Q: A histidine, the second of an adjacent pair, sits at the heart of this site on a tetratricopeptide repeat protein from Hortaea werneckii. A designed antibody Fv surrounds it.
The target sequence is: MPSFLNPHPFRTSTTPKKSPPQQPPKLSSAHIDLWEHAALLYHHFEWHSAIETFQHLFHTLPTSSAEARTRCLLNAGIIQARLGDYALAAQTLEDAARTDAD
The starting Fv is: VH: QVHLVQSGAEVKKPGASVKVSCKASGYTFTDDLVHWVRQAPGQRLEWMGWILPSSGSTRYSQKFQDRVTITRDTSASTAYMELSSLRSEDTAVYYCALQIVDSDGKVLTIWGQGTMVTVSS VL: DIVMTQSPDSLAVSLGERATINCKSSQNLFFFGENKSALAWYQQKPGQPPKLLFYWASTRASGVPDRFSGSGSGTDFTLTISSLQAEDVAVYYCHQGWNDPRTFGGGTKVEIK

Folding the sequences together gives this model.
């Protein structure tokens, strides 16, 4: 069941990037740790805590990390739907769509 | 194979603190939840909280949140539960429990032997 | 908090006869994504920690004899021992894994009649 979550969007490679300044920011190790924490909570059926952790990560990520922020809300919404909270899931997924458009 | 060994019985006075240890033998846990559950004599089991050893993240029952601290030492495969401001109603057997969930979603729960904590004046 | 109510509080059953233990939750425990209810059964003998019998209401834990069965969904659950053995004398607890704080039923003491 943990395989239903969307993976985080960033590479974990240590290969140095030669990139222009406008390149989307890479997730920090703290953000990756929070992501993996939420996935482990989901794996252990702590689904309400997993939702809270993805929502927290969404709020701590910089707004320039639109893909990562969108995936946080997608995962929160997926878990809400799996709990049967369909109205709440629909709102969360709508928020994800709004984040992606940005 | 894998078992949990808890620290020995404790006798405490009201207002003191107790710290109970829970060591995993024959295995190092990191990604499995360690729960703490207590049982007062003749009463039902009561969940206190959990820790995820890899991150150190905890969740506490609201009833205990202001008095309980759950920690771990991953290098020693040991979890700890500390309960402060003890009262006589905290007299109970305190258990740690390791919840292992495999890749197929199959659940195995391993319990420590329990630690009796007696709070009396 | 989700309240778990067990009935009966105690049960005396002759050896080889059926024992039936009921558990009711104050909230629906059904996980639509799992198509299963977050309900576990534990057996506890005096001086021992609890032993897991079932999770997801009806999924048998390792080493649990075939005479035990778990059933039910949503809010109403049953543990059945089809032919009571002497070693089955214990207190049985239901437990919800739906949300924190995870809560236990009051227990059902099973004795030989």
């Amino acid at each position: 069941m943990p395989s239903f979550l969307n993976p985080h969007p960033f590479r974990t490679s240590t290969t140095p990037k030669k990139s222009p300044p406008q390149q989307p920011p890479k997730l920090s190790s703290a953000h990756i740790d929070l992501w993996e924490h939420a996935a482990l909570l989901y794996h252990h059926f702590e689904w309400h805590s997993a939702i809270e952790t993805f929502q927290h990560l969404f709020h701590t990520l910089p707004t320039s990390s639109a893909e990562a922020r969108t995936r946080c809300l997608l995962n929160a919404g997926i878990i809400q739907a799996r709990l049967g909270d369909y109205a709440l899931a629909a709102q969360t997924l709508e928020d994800a769509a709004r984040t992606d458009a940005d | 194979q894998v078992h949990l060994v808890q620290s020995g019985a404790e006798v405490k006075k009201p207002g003191a603190s107790v710290k109970v240890s829970c060591k995993a033998s024959g295995y190092t846990f990191t990604d499995d939840l360690v729960h703490w559950v207590r049982q007062a004599p003749g009463q039902r089991l009561e969940w206190m909280g959990w820790i995820l050893p890899s991150s150190g993240s905890t969740r506490y029952s609201q009833k205990f949140q202001d008095r309980v601290t759950i920690t771990r030492d991953t290098s020693a495969s040991t979890a700890y539960m500390e309960l402060s401001s003890l009262r006589s109603e905290d007299t109970a057997v305190y258990y740690c429990a390791l919840q292992i969930v495999d890749s197929d979603g199959k659940v195995l729960t391993i319990w420590g032997q329990g630690t009796m904590v007696t709070v009396s004046s | 908090d989700i309240v778990m109510t067990q009935s009966p509080d105690s049960l005396a059953v002759s050896l080889g006869e059926r024992a039936t233990i009921n558990c009711k939750s104050s909230q629906n425990l059904f996980f639509f994504g799992e198509n299963k209810s977050a309900l576990a059964w534990y057996q506890q003998k005096p001086g021992q920690p609890p032993k897991l019998l079932f999770y997801w209401a009806s999924t048998r834990a390792s080493g649990v004899p075939d005479r035990f069965s778990g059933s039910g969904s949503g809010t109403d659950f049953t543990l059945t021992i089809s032919s009571l053995q002497a070693e089955d004398v214990a207190v049985y607890y239901c437990h919800q894994g739906w949300n924190d704080p995870r809560t236990f039923g009051g227990g059902t003491k099973v004795e030989i009649k």
How do they meet?

A: That histidine, H44, is held by HC D31, D32, L33, Q99 and V101, while the light chain covers F45 through H48 and R82 through G84. HC and LC mark the binder's heavy and light chains, each numbered sequentially, and unmarked residues are the target's. All structures and binding effects here are predictions, not measurements, and may be mistaken.

Q: Is the Fv predicted to be a worse binder after HC S55D?

A: Yes, far worse, so the starting design stays. The serine in CDR-H2 hydrogen-bonds to H37. With aspartate the complex cannot be placed reliably, so contacts offer no explanation, though a charge may be unwelcome here.

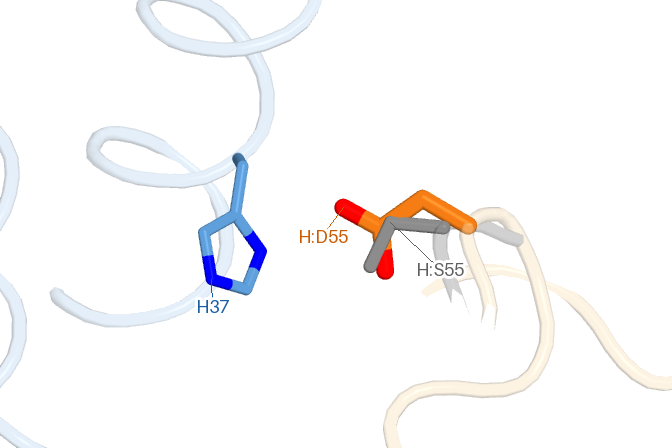
HC S55D is overlaid on the earlier pose near H37, with the old side chain gray, the new one orange and target residues blue. Only one of the repeated predictions is pictured each time, with dashes for its possible hydrogen bonds; the text follows the consensus of the predictions, so the two can differ.

Q: Assume HC L33R + S57R + G105Y were introduced. Is binding predicted to drop?

A: Yes, sharply, and they are discarded. HC L33 rests against H44, HC S57 hydrogen-bonds to H37, and HC G105 has no lasting contact. The new pose is too uncertain to interpret. Long, charged arginines may crowd those histidines, but no substitution is isolated.

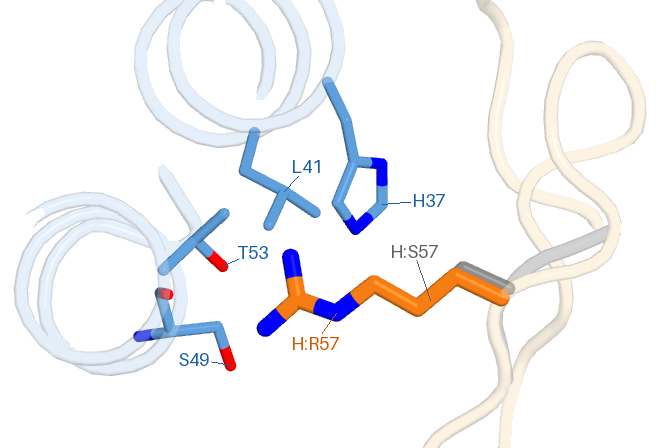
HC S57R is overlaid on the earlier pose with H37, L41, S49 and T53.

Q: Does LC G33Q + E34F reduce the predicted affinity?

A: Yes, greatly, so the pair is dropped. In CDR-L1, LC G33 shares a backbone hydrogen bond with R82, and LC E34 lies against W47. No dependable pose emerges afterward. The loop may need glycine's flexibility, though either change could be responsible.

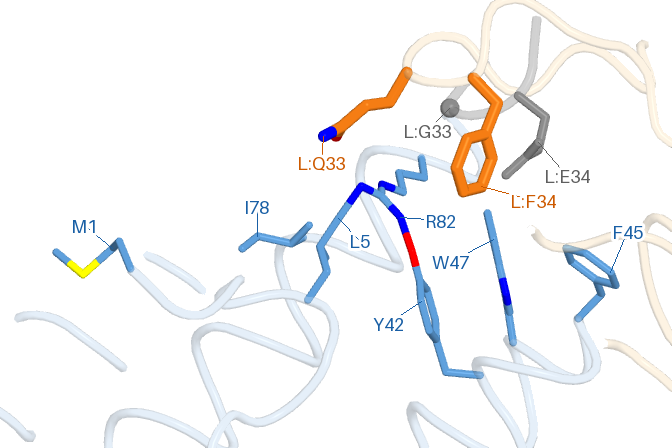
LC G33Q + E34F is shown with target residues including Y42, F45, W47 and R82.

Q: What is the expected affinity change for HC S55A + LC W98Y?

A: An increase, making this the best design so far. Alanine gives up the hydrogen bond to H37, which therefore seems dispensable. In CDR-L3, tyrosine keeps tryptophan's contact with H48 and L83, though its backbone bond to H48 is not seen at this step. The smaller ring may fit better, but the credit cannot be divided.

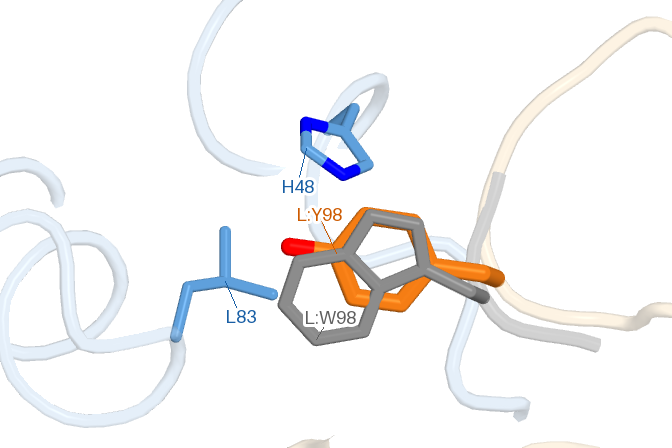
LC W98Y is shown with H48 and L83.

Q: Is the HC S54Y variant predicted to bind worse than the best design so far?

A: No, better, and it is kept. Serine only grazes L40, whereas tyrosine lies along D33, E36 and L40 and hydrogen-bonds to D33. The longer reach probably helps. The pose also moves: LC E34 trades its salt bridge with R82 for one with K18, and LC G33 loses its bond to R82.

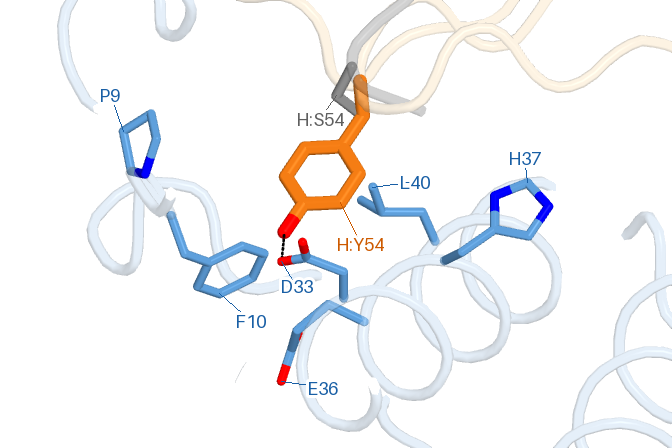
HC S54Y is shown near D33, E36, H37 and L40, with the old binder overlaid on the new pose.

Q: Is LC G97Y a predicted improvement?

A: Yes, and it carries forward. Glycine hardly reaches F45, while tyrosine settles against it. HC V107 also gains contact with F45 as LC F31 and E34 lose theirs. Filling the space beside this hydrophobic ring is the likely benefit.

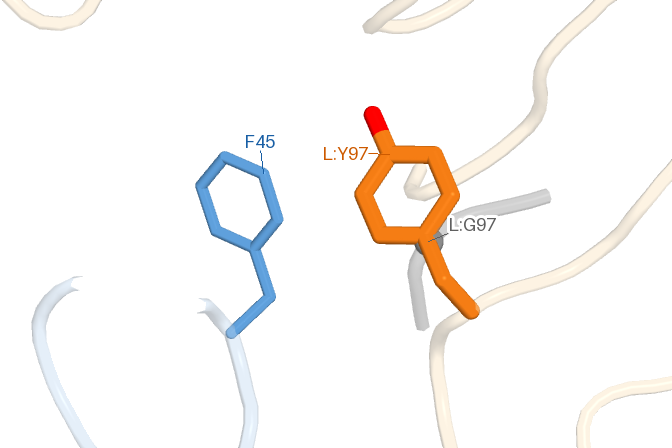
LC G97Y is shown with F45.

Q: Is the Fv a worse binder in the model after HC Q99R + LC F32D + LC D100N?

A: Yes, much worse, so none is kept. Arginine loses glutamine's hydrogen bond to the H44 backbone, and HC D32 and LC R102 lose their bonds to H44 too. LC D32 exchanges contact with G84 for a bond to Y86, and LC N100 replaces a like-charge clash with E46 by a hydrogen bond. The damage around H44 plausibly dominates.

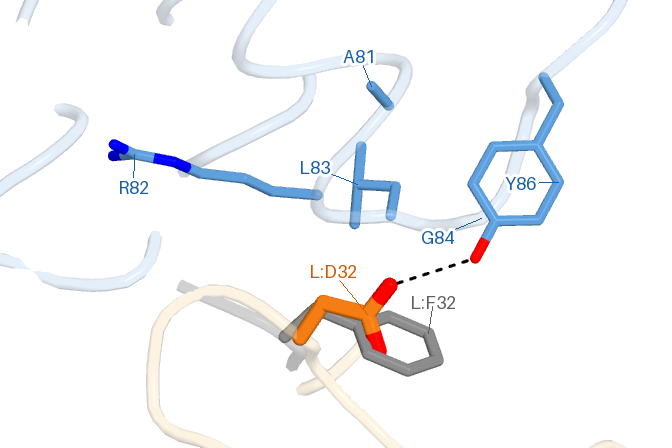
LC F32D is shown with A81, R82, L83, G84 and Y86.

Q: Assume LC F31S were introduced. Is binding predicted to drop?

A: Yes, and phenylalanine stays. Its ring nestles among Y42, W47, R82 and L83, of which serine reaches only W47. A new salt bridge between HC D31 and R11 does not compensate. A small polar side chain probably leaves this pocket underfilled.

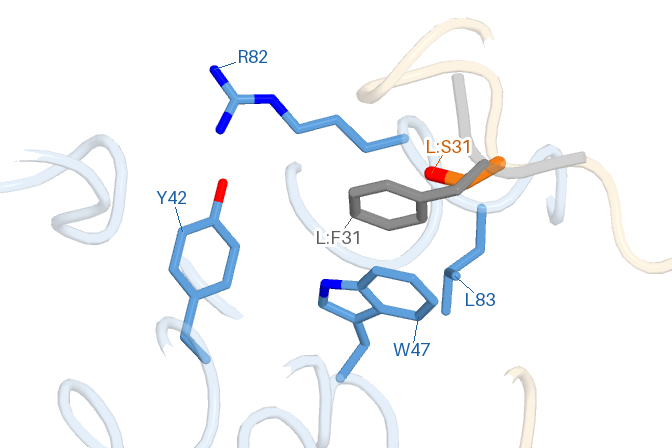
LC F31S is shown with Y42, W47, R82 and L83.

Q: Does HC Y54R + HC V101Y + LC R102E reduce the computed affinity?

A: Yes, and the set is rejected. HC R54 loses the bond to D33. HC Y101 holds H43 but gives up valine's contact with H44 and F45. LC E102 forfeits a bond to the H44 backbone and turns the salt bridge with E46 into repulsion. That reversal is a natural suspect, though it is not tested alone.

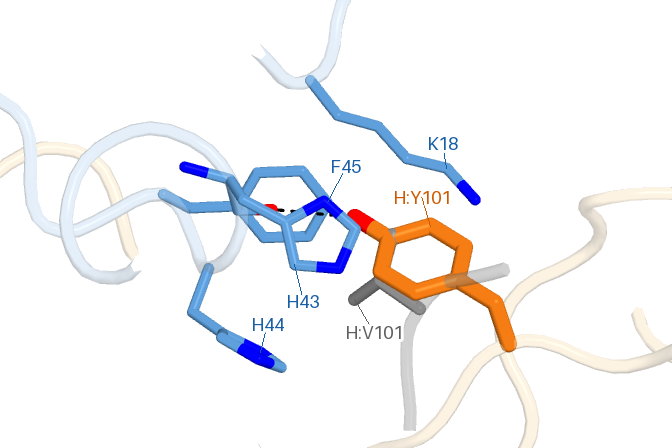
HC V101Y is shown with K18, H43, H44 and F45, the old binder overlaid on the new pose.

Q: What affinity change is expected for HC R59G + LC F32D?

A: None to speak of, so the best design so far stands. Glycine loses arginine's salt bridge with E52 and bond to S49. Aspartate leaves G84 but keeps the backbone bond to R82. Neither original side chain appears essential, and LC F32D now looks an unlikely cause of the earlier large drop.

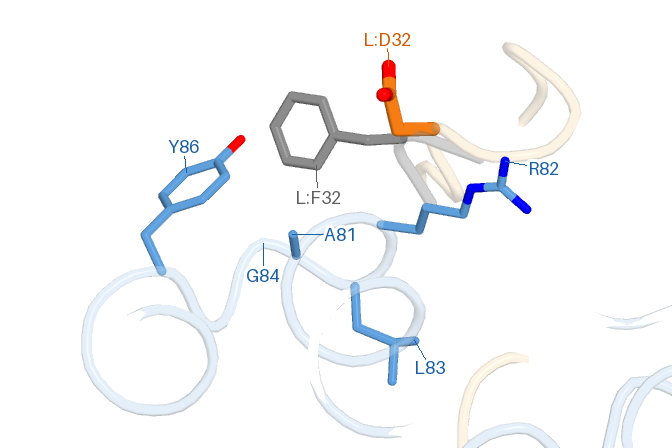
LC F32D is shown with A81, R82, L83, G84 and Y86.

Q: Is the HC D102K variant predicted to be worse at binding?

A: No, it is equivalent and is not adopted. Both side chains merely brush H43, which probably explains why reversing this CDR-H3 charge matters so little.

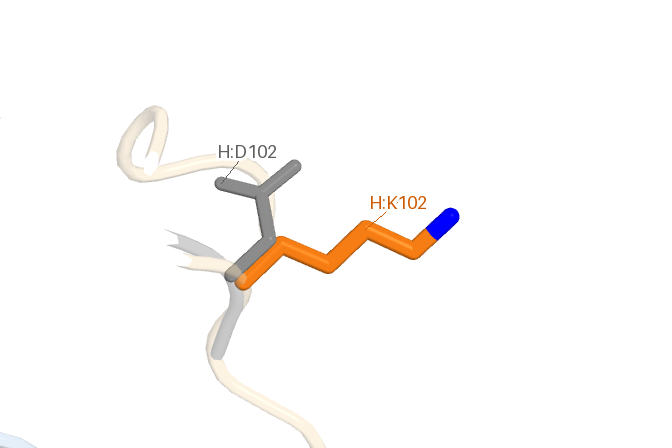
HC D102K is shown with no target residue near enough to draw.

Q: Is HC Y54R + LC Y97L + LC D100N an improvement in the predictions?

A: Yes, and it becomes the best design so far. Arginine loses the bond to D33 and only skims E36 and L40, leucine keeps the contact with F45, and asparagine hydrogen-bonds to E46. The pose shifts, adding contact between HC Q99 and H44 and a backbone bond from HC D102 to H43. Relieving the repulsion at E46 may help, but it is not isolated. HC Y54R and LC D100N also appear in losing steps, which points to their companions there, particularly HC Q99R and LC R102E or HC V101Y.

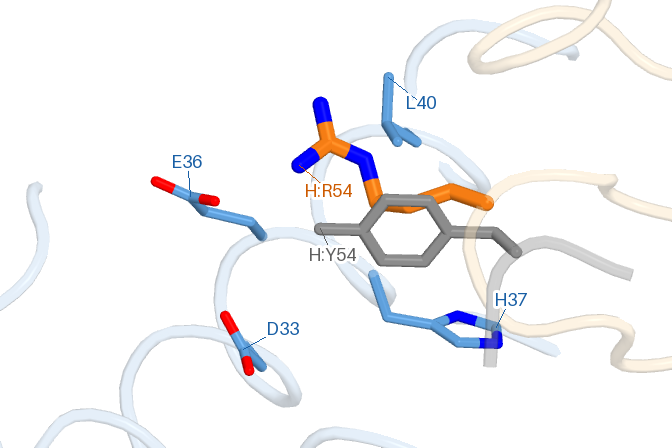
HC Y54R is shown with D33, E36, H37 and L40.

Q: Is the Fv predicted to bind worse after HC R54M + HC G105D + LC L97V?

A: Yes, far worse, and all are discarded. Methionine meets L40, aspartate moves from glycine's place near K18 and H43 to the edge of F45, and valine falls short of F45. In the altered pose, HC K106 reaches F45, but HC V107 leaves it and HC D32 loses its bond to H44. Poorer hydrophobic cover for F45 could contribute, though the blame cannot be assigned.

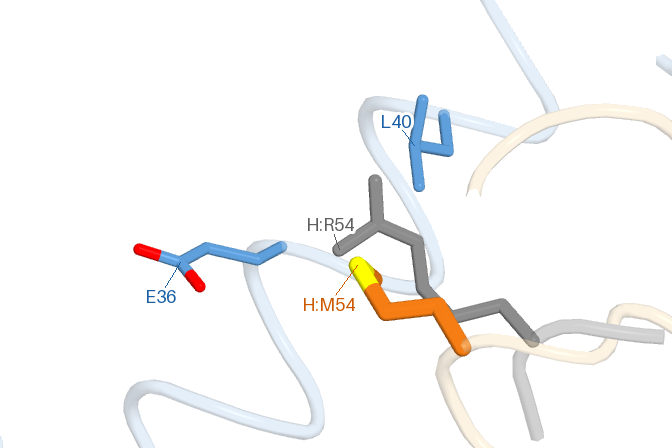
HC R54M is shown with E36 and L40.

Q: Assume LC E34D were introduced. Is binding predicted to drop?

A: No, it stays level, and glutamate is retained. The shorter aspartate loses the salt bridge with K18, suggesting that this link to a target loop adds little.

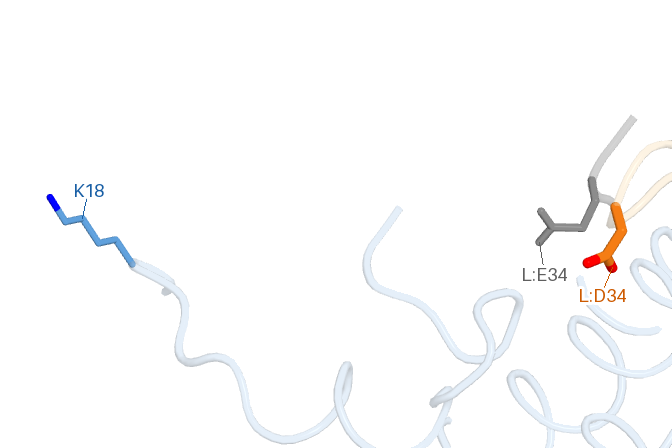
LC E34D is shown with K18.

Q: Does LC F31I reduce the modelled affinity?

A: Yes, so it is not kept. Like serine, isoleucine touches only W47, leaving Y42, R82 and L83, and new bonds from LC G33 and E34 to R82 do not make up for it. Hydrophobicity alone seems insufficient, and the pocket probably needs a broad ring.

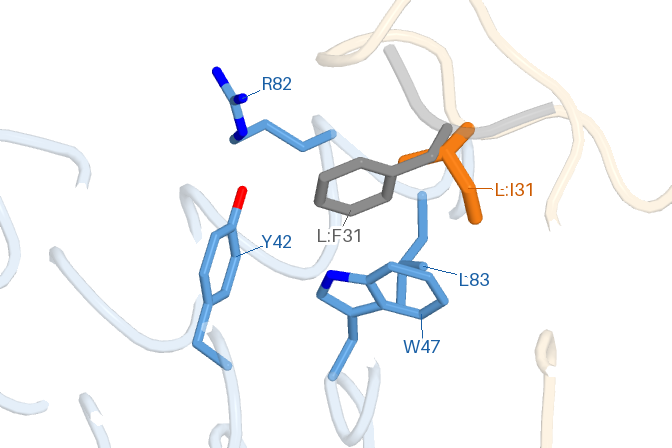
LC F31I is shown with Y42, W47, R82 and L83.

Q: What is the expected affinity change for HC I100V?

A: Essentially none, and isoleucine stays. Neither side chain makes lasting contact with the target, so trimming a carbon has little to disturb.

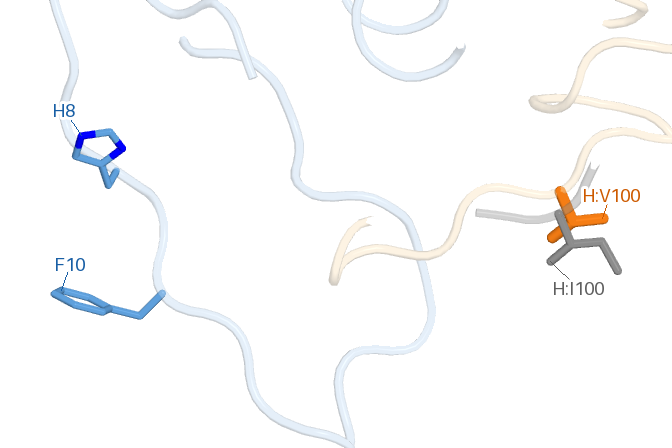
HC I100V is shown with H8 and F10.

Q: Which design is best overall?

A: The one with HC S54R + HC S55A + LC G97L + LC W98Y + LC D100N. It is predicted to bind far better than the start, with a confidently modelled interface.
Its sequence is: VH: QVHLVQSGAEVKKPGASVKVSCKASGYTFTDDLVHWVRQAPGQRLEWMGWILPRAGSTRYSQKFQDRVTITRDTSASTAYMELSSLRSEDTAVYYCALQIVDSDGKVLTIWGQGTMVTVSS VL: DIVMTQSPDSLAVSLGERATINCKSSQNLFFFGENKSALAWYQQKPGQPPKLLFYWASTRASGVPDRFSGSGSGTDFTLTISSLQAEDVAVYYCHQLYNNPRTFGGGTKVEIK

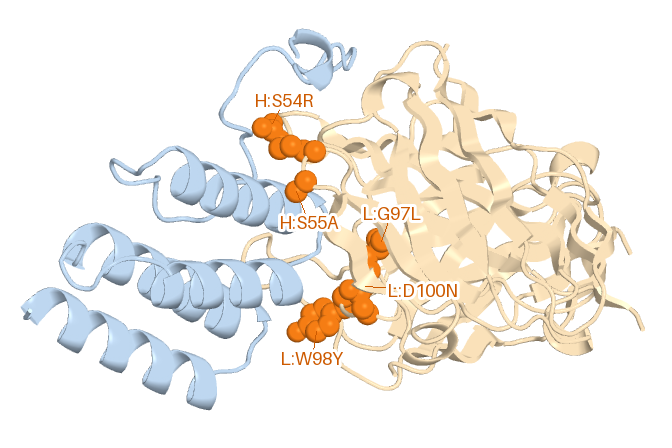
The final complex has the target in pale blue, the binder in pale orange and the side chains that differ from the start as orange spheres.

Q: What does this target want from a binder?

A: The predictions favor keeping H44 enclosed, with hydrogen bonds from HC D32, HC Q99 and LC R102 and nonpolar contact from HC L33 and V101. Beside E46, they favor HC W50, positive LC R102 and neutral, polar LC N100. They also favor phenylalanine at LC 31, leucine or tyrosine at LC 97 against F45, and an aromatic ring at LC 98 against H48 and L83. The best variants have tyrosine or arginine at HC 54 and alanine at HC 55, while HC 59, HC 102 and LC 32 appear tolerant.

The clearest things to avoid are aspartate at HC 55 and a smaller, nonaromatic side chain at LC 31. On the weaker evidence of combined substitutions, the predictions also disfavor bulky replacements around H44, acid facing E46, valine at LC 97 and enlarging LC 33 and 34 together.